Notes on a minibinder against the chaperone NapD

The target was NapD from Hyphomicrobium, a small chaperone that assists the maturation of periplasmic nitrate reductase; the sequence used may be one domain of it.

Target sequence: MRDSDRGAVVHISSAVIRCLPAAVETVRGCIEALGMAEVVHVEGNKLIVIIEGPSSGTVGDCLTQISAYEGVVSAAMVYEQVEPAESAGEEA

The site was mostly a face of β-strands. Its middle was greasy, with Val10, Ile12, Val16, Ile48, Ile50, Val78 and Tyr79, and acidic residues lay around it: Glu38, Glu43, Glu52 and Glu83. Lys46 added a positive charge, and the chain's tail, Ser87 to Ala92, formed one edge.

The binder was an 80-residue helical protein that laid its second helix across the strands, while its fourth helix reached the Tyr79 and Gln81 side.

Starting binder: MDELYEEMKEEIRESDDYREVIKVFAKFLTLFYMRNGELDLEGFAEVLEGLVEDAESEEERVLAQVFKERIEELIRERRR

Predicted starting complex, target first:
Amino acid sequence: MRDSDRGAVVHISSAVIRCLPAAVETVRGCIEALGMAEVVHVEGNKLIVIIEGPSSGTVGDCLTQISAYEGVVSAAMVYEQVEPAESAGEEA
Amino acid sequence: MDELYEEMKEEIRESDDYREVIKVFAKFLTLFYMRNGELDLEGFAEVLEGLVEDAESEEERVLAQVFKERIEELIRERRR
């Protein structure tokens, strides 16, 4: 058993995704299919997305992928928080 | 504004772990930004102060205080 991996971190970020009106539902589905992103709010042409990943690079790649979806006008990160993976390892 | 406050409070109380609370904080800060057209950190700090005052548990109070301090740190970094 190796507990030395407890130094790992999780990056939790939020972003506003702006899309064309007709694309909102399709974009939502694409985002949720990624497996690391969740749409937590939809308001008109805008979606708020929470992204979790093991590094800022992974989160950034996710945003880049979202920004490339058909119908997405922009994807802008608003907040980022880095946490220890302590919640996964604290219970030992 | 009262609607945002009440929704945030309810979601924090329904959260089962700290990571979920972080996501609630991130969601509502982002929603606050989206509706104001700019990131009004001072206004959001006031929302968090209200949550500290209304906290039902020590954990809820500490979490609200942690996020308030994080917002205050961001305010200091802006220097504008």

Everything below, structures and outcomes alike, was computed; no effect has been tested at the bench. Each variant was compared with the template, meaning the best design up to that point.

The first variant carried D17T+E59K+E73K. Asp17 sat in the loop before helix 2, and Glu59 and Glu73 on helix 4; none had a steady contact with the target. The three mutations together were predicted to bind more tightly than the starting design, and this variant became the template. Thr17 now rested on the target's Gly89 and Lys59 on its Ala92, while Lys73 touched nothing. The binder's Tyr18 also gained contacts with Ala88 and Glu90. Removing negative charge near an acidic tail probably helped, though the shares of the three are unknown.

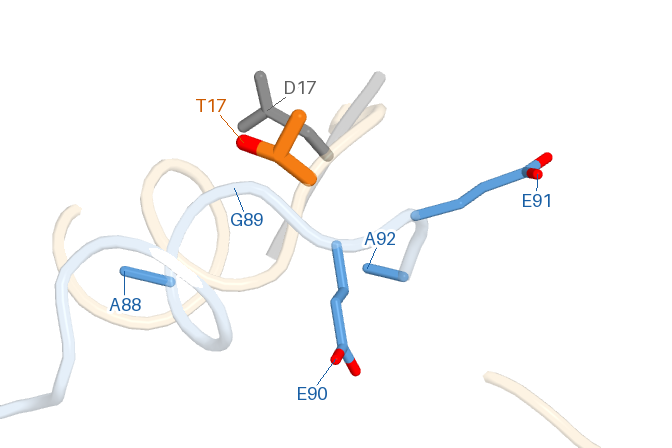
D17T on the binder (old side chain gray, new one orange), with target residues Ala88, Gly89, Glu90, Glu91 and Ala92 in blue. Only one of the repeated predictions is pictured each time, with dashes for its possible hydrogen bonds; the discussion ignores those that don't recur across predictions.

Next came M34D+L39M+K59M. In helix 2, Met34 lay against the target's Val16, Glu43, Lys46 and Ile48; Leu39, in a loop, grazed Val78; Lys59 touched Ala92. This variant was modelled as far weaker than the template, which was kept. Asp34 formed salt bridges with the target's Arg18 and Lys46 but lost Val16, Glu43 and Ile48. Met39 had no steady contact, and Met59 stayed on Ala92. A likely reason is that a short, charged side chain could not replace the greasy contacts of Met34.

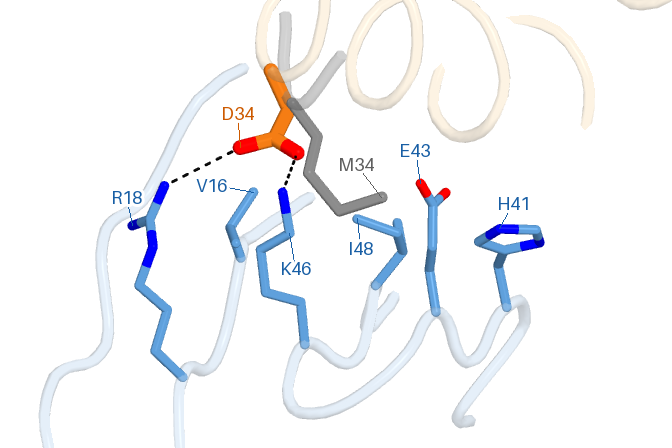
M34D on the binder, with target residues Val16, Arg18, His41, Glu43, Lys46 and Ile48.

R19M+F25S changed two helix 2 residues. Arg19 packed on the target's Glu52 and Ala88 and made a salt bridge with Glu52; Phe25 packed on Tyr79. Mutation log: R19M+F25S against the template, expected to bind far worse; not carried forward. Met19 moved onto Val10 and Ile12 and kept Ala88, but the salt bridge was gone, and Ser25 touched nothing steadily. Losing a charge pair and an aromatic contact together plausibly explains the drop.

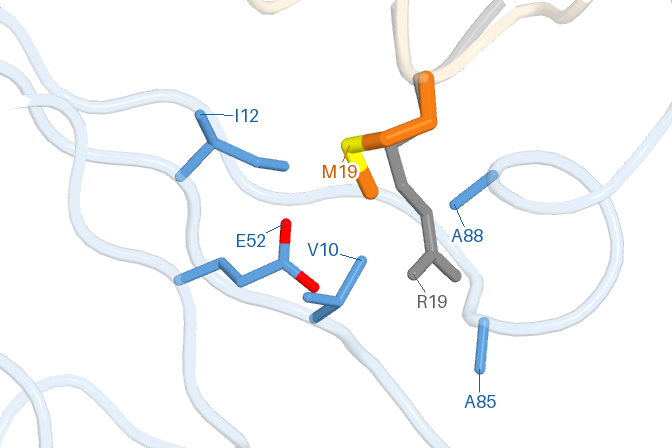
R19M on the binder, with target residues Val10, Ile12, Glu52, Ala85 and Ala88.

K23R+L51N+L63K followed. Lys23, in helix 2, packed on the target's Ile50 and Glu52 and bridged Glu52. Leu51, in helix 3, had no steady contact, and Leu63, in helix 4, only brushed Ala92. The predicted effect was a loss of affinity, so the template stood. Arg23 nonetheless bridged both Glu38 and Glu52, and Lys63 settled on Ala92, while Lys59 lost that residue. The local contacts of Arg23 looked sound, so they do not explain the result.

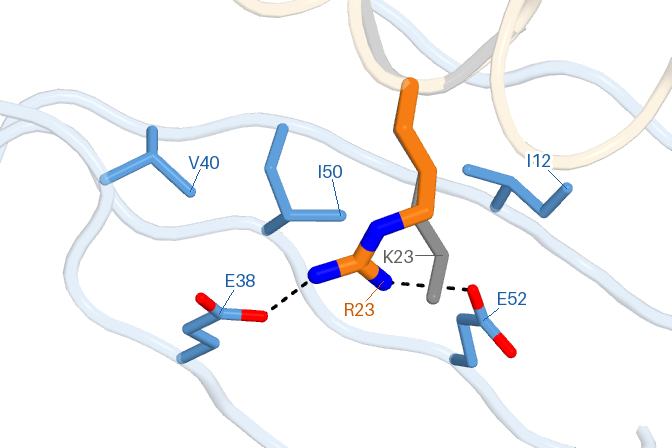
K23R on the binder, with target residues Ile12, Glu38, Val40, Ile50 and Glu52.

The same K23R returned in Y18R+K23R+E58P. Tyr18, at the start of helix 2, packed on the target's Ala88 and shared a backbone hydrogen bond with Glu90; Lys23 was as before; Glu58, in helix 4, touched nothing. The model had this trio strengthening the interface, and it became the new template. Arg18 bridged Glu83, packed on Ser87, Ala88 and Ala92, and kept the backbone bond. Arg23 again bridged Glu38 and Glu52, and Pro58 made no contact. The positive charge added at 18, facing acidic residues, is a probable benefit, but the three mutations cannot be separated.

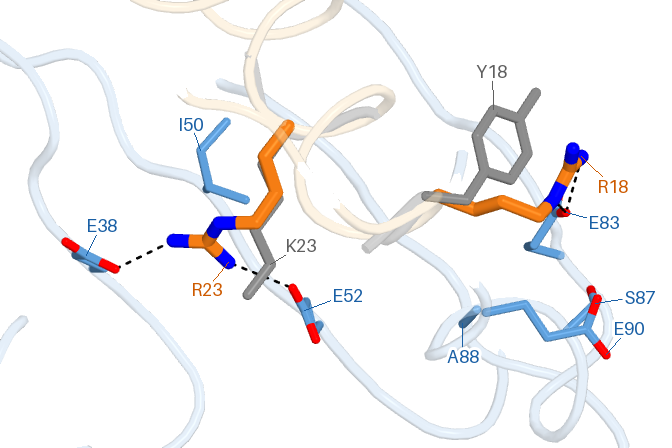
Y18R and K23R on the binder, with target residues Glu38, Ile50, Glu52, Glu83, Ser87, Ala88 and Glu90.

I22P+L63S+L74E came next. Ile22, in helix 2, packed on the target's Ile12, Gln81 and Glu83; Leu63 barely reached Ala92; Leu74, in helix 4, packed on Tyr79. The variant was rated likely to bind much more loosely than the template, and was dropped. Pro22 lost Gln81, Ser63 had no contact, and Glu74 still lay on Tyr79. Arg18 also lost its bridge to Glu83. Proline tends to disrupt a helix, which may have disturbed neighboring contacts.

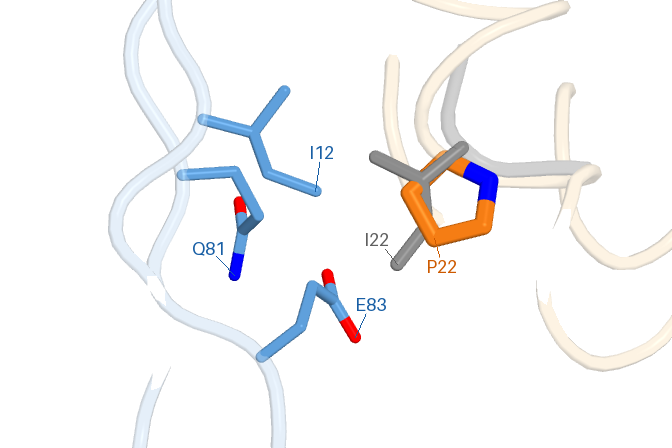
I22P on the binder, with target residues Ile12, Gln81 and Glu83.

In D16L+R19H+T30W, loop residue Asp16 had shared a backbone hydrogen bond with the target's Ala92, Arg19 had bridged Glu52, and Thr30, in helix 2, had hydrogen-bonded to Ser14 and packed on Ile48 and Val78. Predicted binding was far looser than the template's, which remained. Trp30 gained many neighbors, among them Ala15, Val16 and Met77, but Leu16 lost the backbone bond, His19 had a hydrogen bond to Glu52 in place of the salt bridge, and Phe25 came off Tyr79. The bulk of tryptophan may have displaced parts of the helix, so more contact at one position was no guarantee of a better interface.

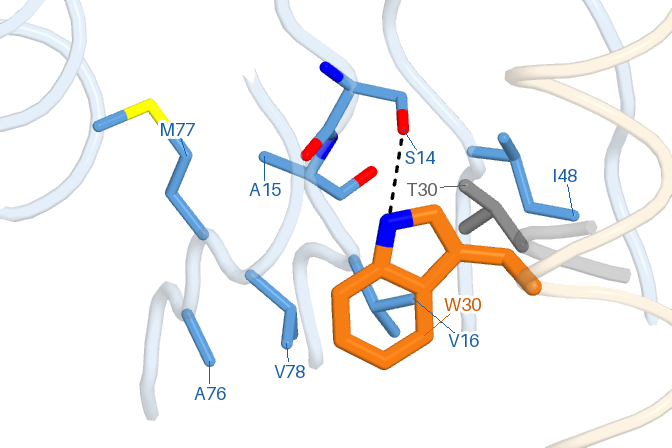
T30W on the binder, with target residues Ser14, Ala15, Val16, Ile48, Ala76, Met77 and Val78.

L4F+R79N lay away from the target, in helix 1 and helix 4, and neither old residue touched it. This variant was predicted to outperform the template and replaced it. Phe4 and Asn79 made no steady contact either, so the contacts do not explain the gain.

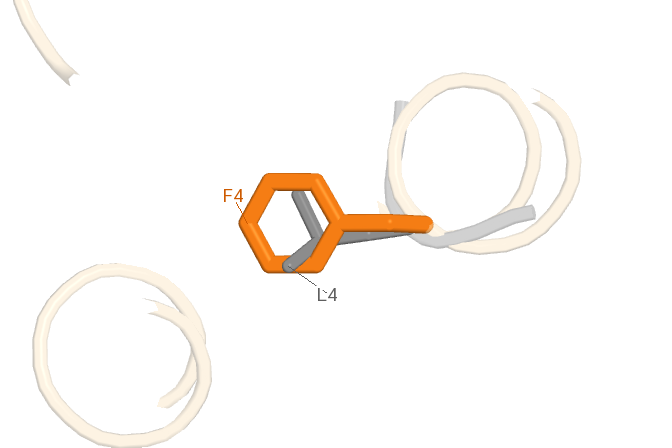
L4F on the binder, with no target residue close enough to be drawn.

A26L+L31F+L63R was then tried. In helix 2, Ala26 packed on the target's Tyr79 and Leu31 on His41 and Ile48; Leu63 had no steady contact. The computed comparison put the variant below the template, which stayed. Leu26 added Ile12 and Ser13, Phe31 held the same partners as Leu31, and Arg63 hydrogen-bonded to the backbone of Ala92. Arg70, in helix 4, lost its packing on Tyr79 and Gln81. The larger residue at 26 perhaps crowded a close-fitting spot.

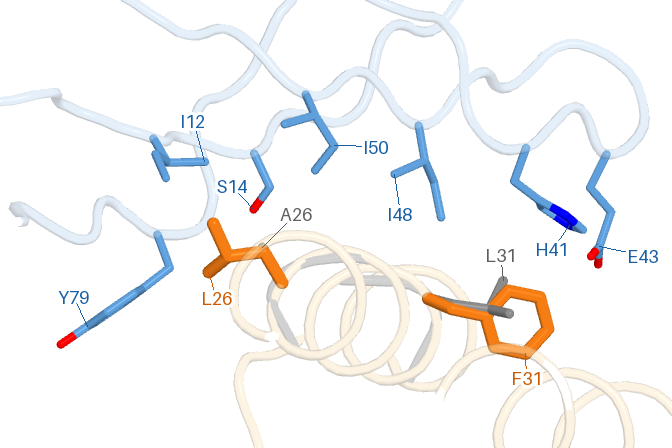
A26L and L31F on the binder, with target residues Ile12, Ser14, His41, Glu43, Ile48, Ile50 and Tyr79.

F25Y+A26M+L31F altered the same stretch, where Phe25 and Ala26 both packed on the target's Tyr79 and Leu31 on His41 and Ile48. Mutation log: F25Y+A26M+L31F against the template, predicted far worse; not kept. Tyr25 lost its steady contact. Met26 reached Ile12, Ser13 and Ser14 as well as Tyr79, and Phe31 kept its partners. Ile22 also came off Ile12. Extra size at 26 is again a possible cause, alongside the loss at 25.

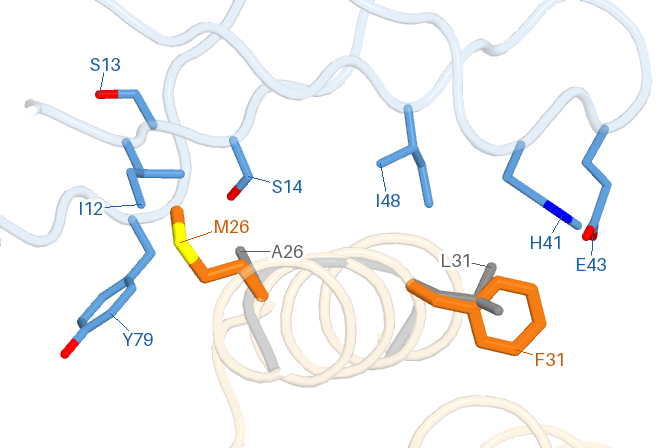
A26M and L31F on the binder, with target residues Ile12, Ser13, Ser14, His41, Glu43, Ile48 and Tyr79.

R19Y+I22L+R23K touched three helix 2 positions: Arg19, bridging the target's Glu52; Ile22, on Ile12, Gln81 and Glu83; and Arg23, bridging Glu38 and Glu52. The model expected this variant to bind less tightly, and the template was retained. Tyr19 swapped the salt bridge for a hydrogen bond to Glu52, Leu22 kept all its partners, and Lys23 bridged only Glu38. With both bridges to Glu52 gone, less charge pairing is a reasonable explanation.

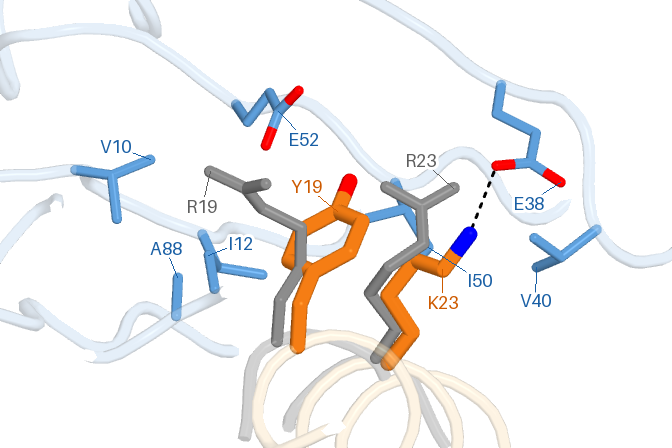
R19Y and R23K on the binder, with target residues Val10, Ile12, Glu38, Val40, Ile50, Glu52 and Ala88.

T17I+R70V paired a loop residue on the target's Gly89 with Arg70, which packed on Tyr79 and Gln81 and hydrogen-bonded to Tyr79. The model had the pair greatly weakening the interface, so it was set aside. Neither Ile17 nor Val70 held a steady contact, and Asp16 lost its backbone bond to Ala92. Valine is probably too short to replace arginine's reach.

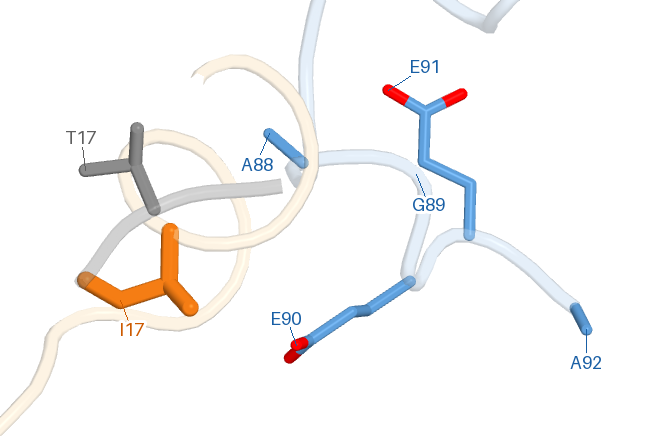
T17I on the binder, with target residues Ala88, Gly89, Glu90, Glu91 and Ala92.

T17S+M34R+R35Y involved Thr17, on the target's Gly89; Met34, on Val16, Glu43, Lys46 and Ile48; and Arg35, in helix 2, bridging Glu43. The variant was predicted to be a much looser binder than the template, which stayed. Ser17 kept Gly89, but Arg34 and Tyr35 only skimmed the target's Arg18. Arg34 brought positive charge near Arg18 and Lys46, a probable source of repulsion.

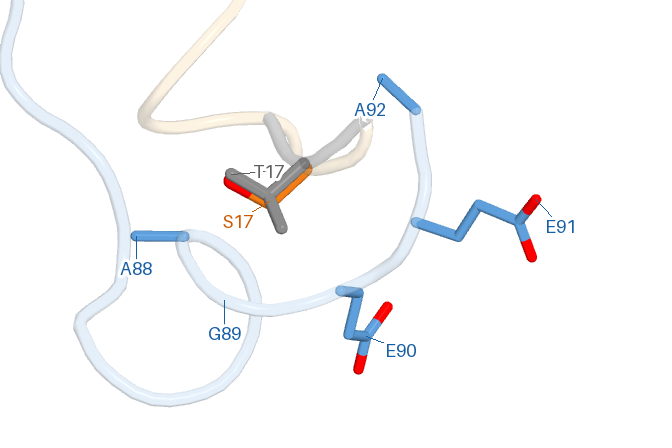
T17S on the binder, with target residues Ala88, Gly89, Glu90, Glu91 and Ala92.

D16G+I71V paired Asp16, which shared a backbone hydrogen bond with the target's Ala92, with Ile71, in helix 4 and without steady contact. Predicted binding was about equal to the template's, and the template was left unchanged. Gly16 kept the backbone bond and Val71 still touched nothing, in keeping with a bond that does not depend on Asp16's side chain.

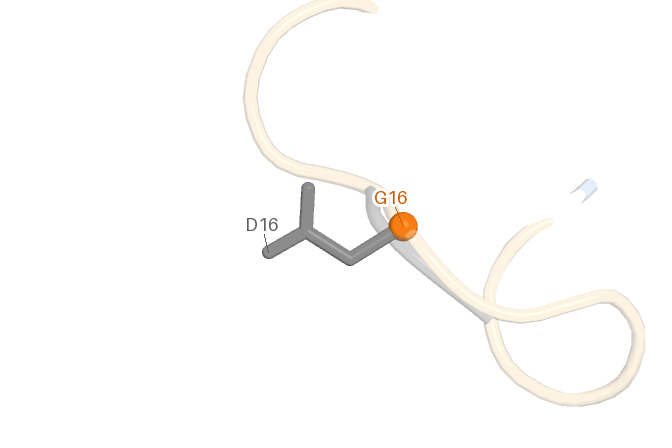
D16G on the binder, with no target residue close enough to be drawn.

R19W+L29W+L31W put three tryptophans on helix 2, replacing Arg19, the partner of the target's Glu52; Leu29, on Tyr79; and Leu31, on His41 and Ile48. The variant was predicted to underperform the template and was not adopted. Trp19 spread over Val10, Ile12, Ala85, Ser87 and Ala88 but lost Glu52. Trp29 stayed on Tyr79, and Trp31 added a hydrogen bond to Glu43. Arg18 lost its packing on the tail, perhaps because the bulk pushed it aside.

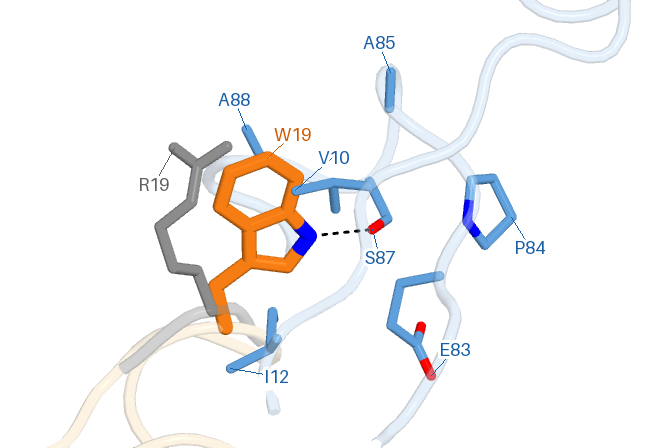
R19W on the binder, with target residues Val10, Ile12, Glu83, Pro84, Ala85, Ser87 and Ala88.

E38P+R70L changed the binder's own Glu38, a loop residue without contact, and Arg70, on the target's Tyr79 and Gln81. Mutation log: E38P+R70L against the template, predicted far worse; template kept. Pro38 touched nothing, and Leu70 only grazed Tyr79 and Gln81, without the hydrogen bond. Which mutation did the damage is unresolved.

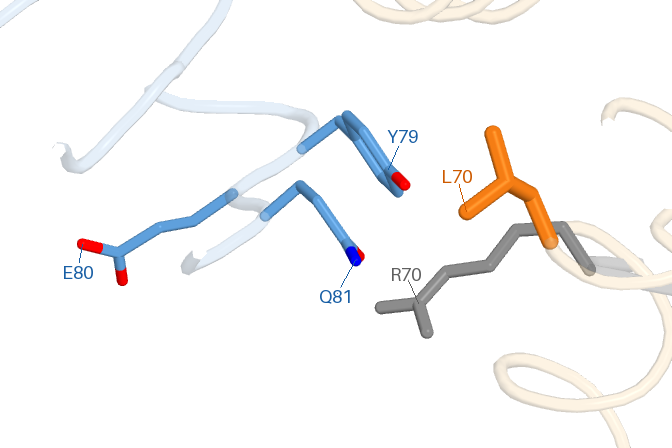
R70L on the binder, with target residues Tyr79, Glu80 and Gln81.

D2E+S15A+R70M changed Asp2, in helix 1, and Ser15, in a loop, both without contact, together with Arg70 again. Predicted binding was neither stronger nor weaker to any clear degree, and the template stood. Glu2 and Ala15 made no contact, and Met70 grazed Tyr79 and Gln81 much as Leu70 had. The contacts therefore do not show why these two variants fared so differently.

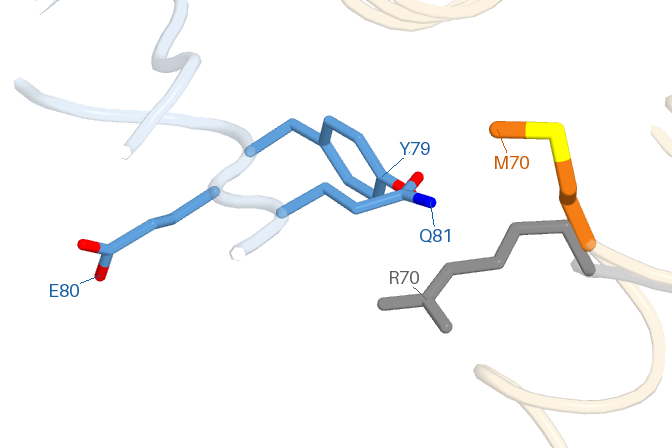
R70M on the binder, with target residues Tyr79, Glu80 and Gln81.

The best design therefore carried L4F+D17T+Y18R+K23R+E58P+E59K+E73K+R79N and was predicted to bind far better than the starting design.

Final binder: MDEFYEEMKEEIRESDTRREVIRVFAKFLTLFYMRNGELDLEGFAEVLEGLVEDAESPKERVLAQVFKERIEKLIRERNR

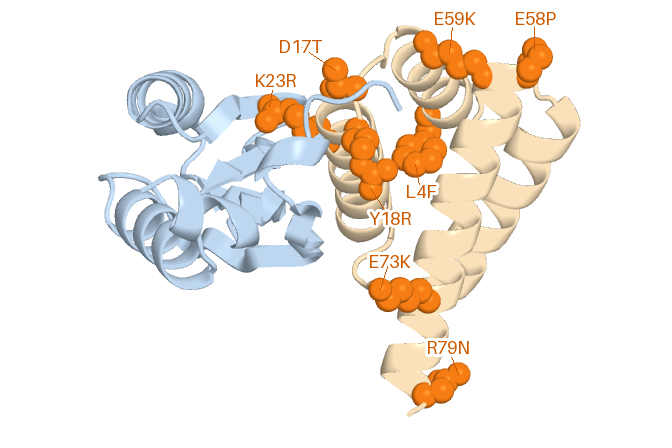
The whole final complex, target pale blue and binder pale orange, with the side chains that differ from the start as orange spheres.

For this target, the predictions favor a helix that is greasy in the middle and positively charged where it meets the acidic residues. On the binder, Arg18 suits the target's Glu83 and tail, Arg19 suits Glu52, and Arg23 can serve Glu38 and Glu52 together. All four replacements of Arg19 lost, though always in company, and K23R appeared in both a losing and a winning variant, so its own effect is uncertain. Arg35 pairs with Glu43.

Between these charges, the binder's Ile22, Phe25, Leu29, Leu31 and Met34 supply the greasy contacts. Proline at 22, a more polar residue at 25 and a charge at 34 are best avoided, as is extra bulk at Ala26 or Thr30; each lost only in combination, so these remain cautions. At the loop, Thr17 fits beside Gly89, and Asp16 matters mainly through its backbone. Position 70 seems to accept methionine as well as arginine, whereas the variants with valine or leucine, each paired with another mutation, fell well short. Finally, a new contact is not in itself a gain: several variants added neighbors and were still predicted to bind less well.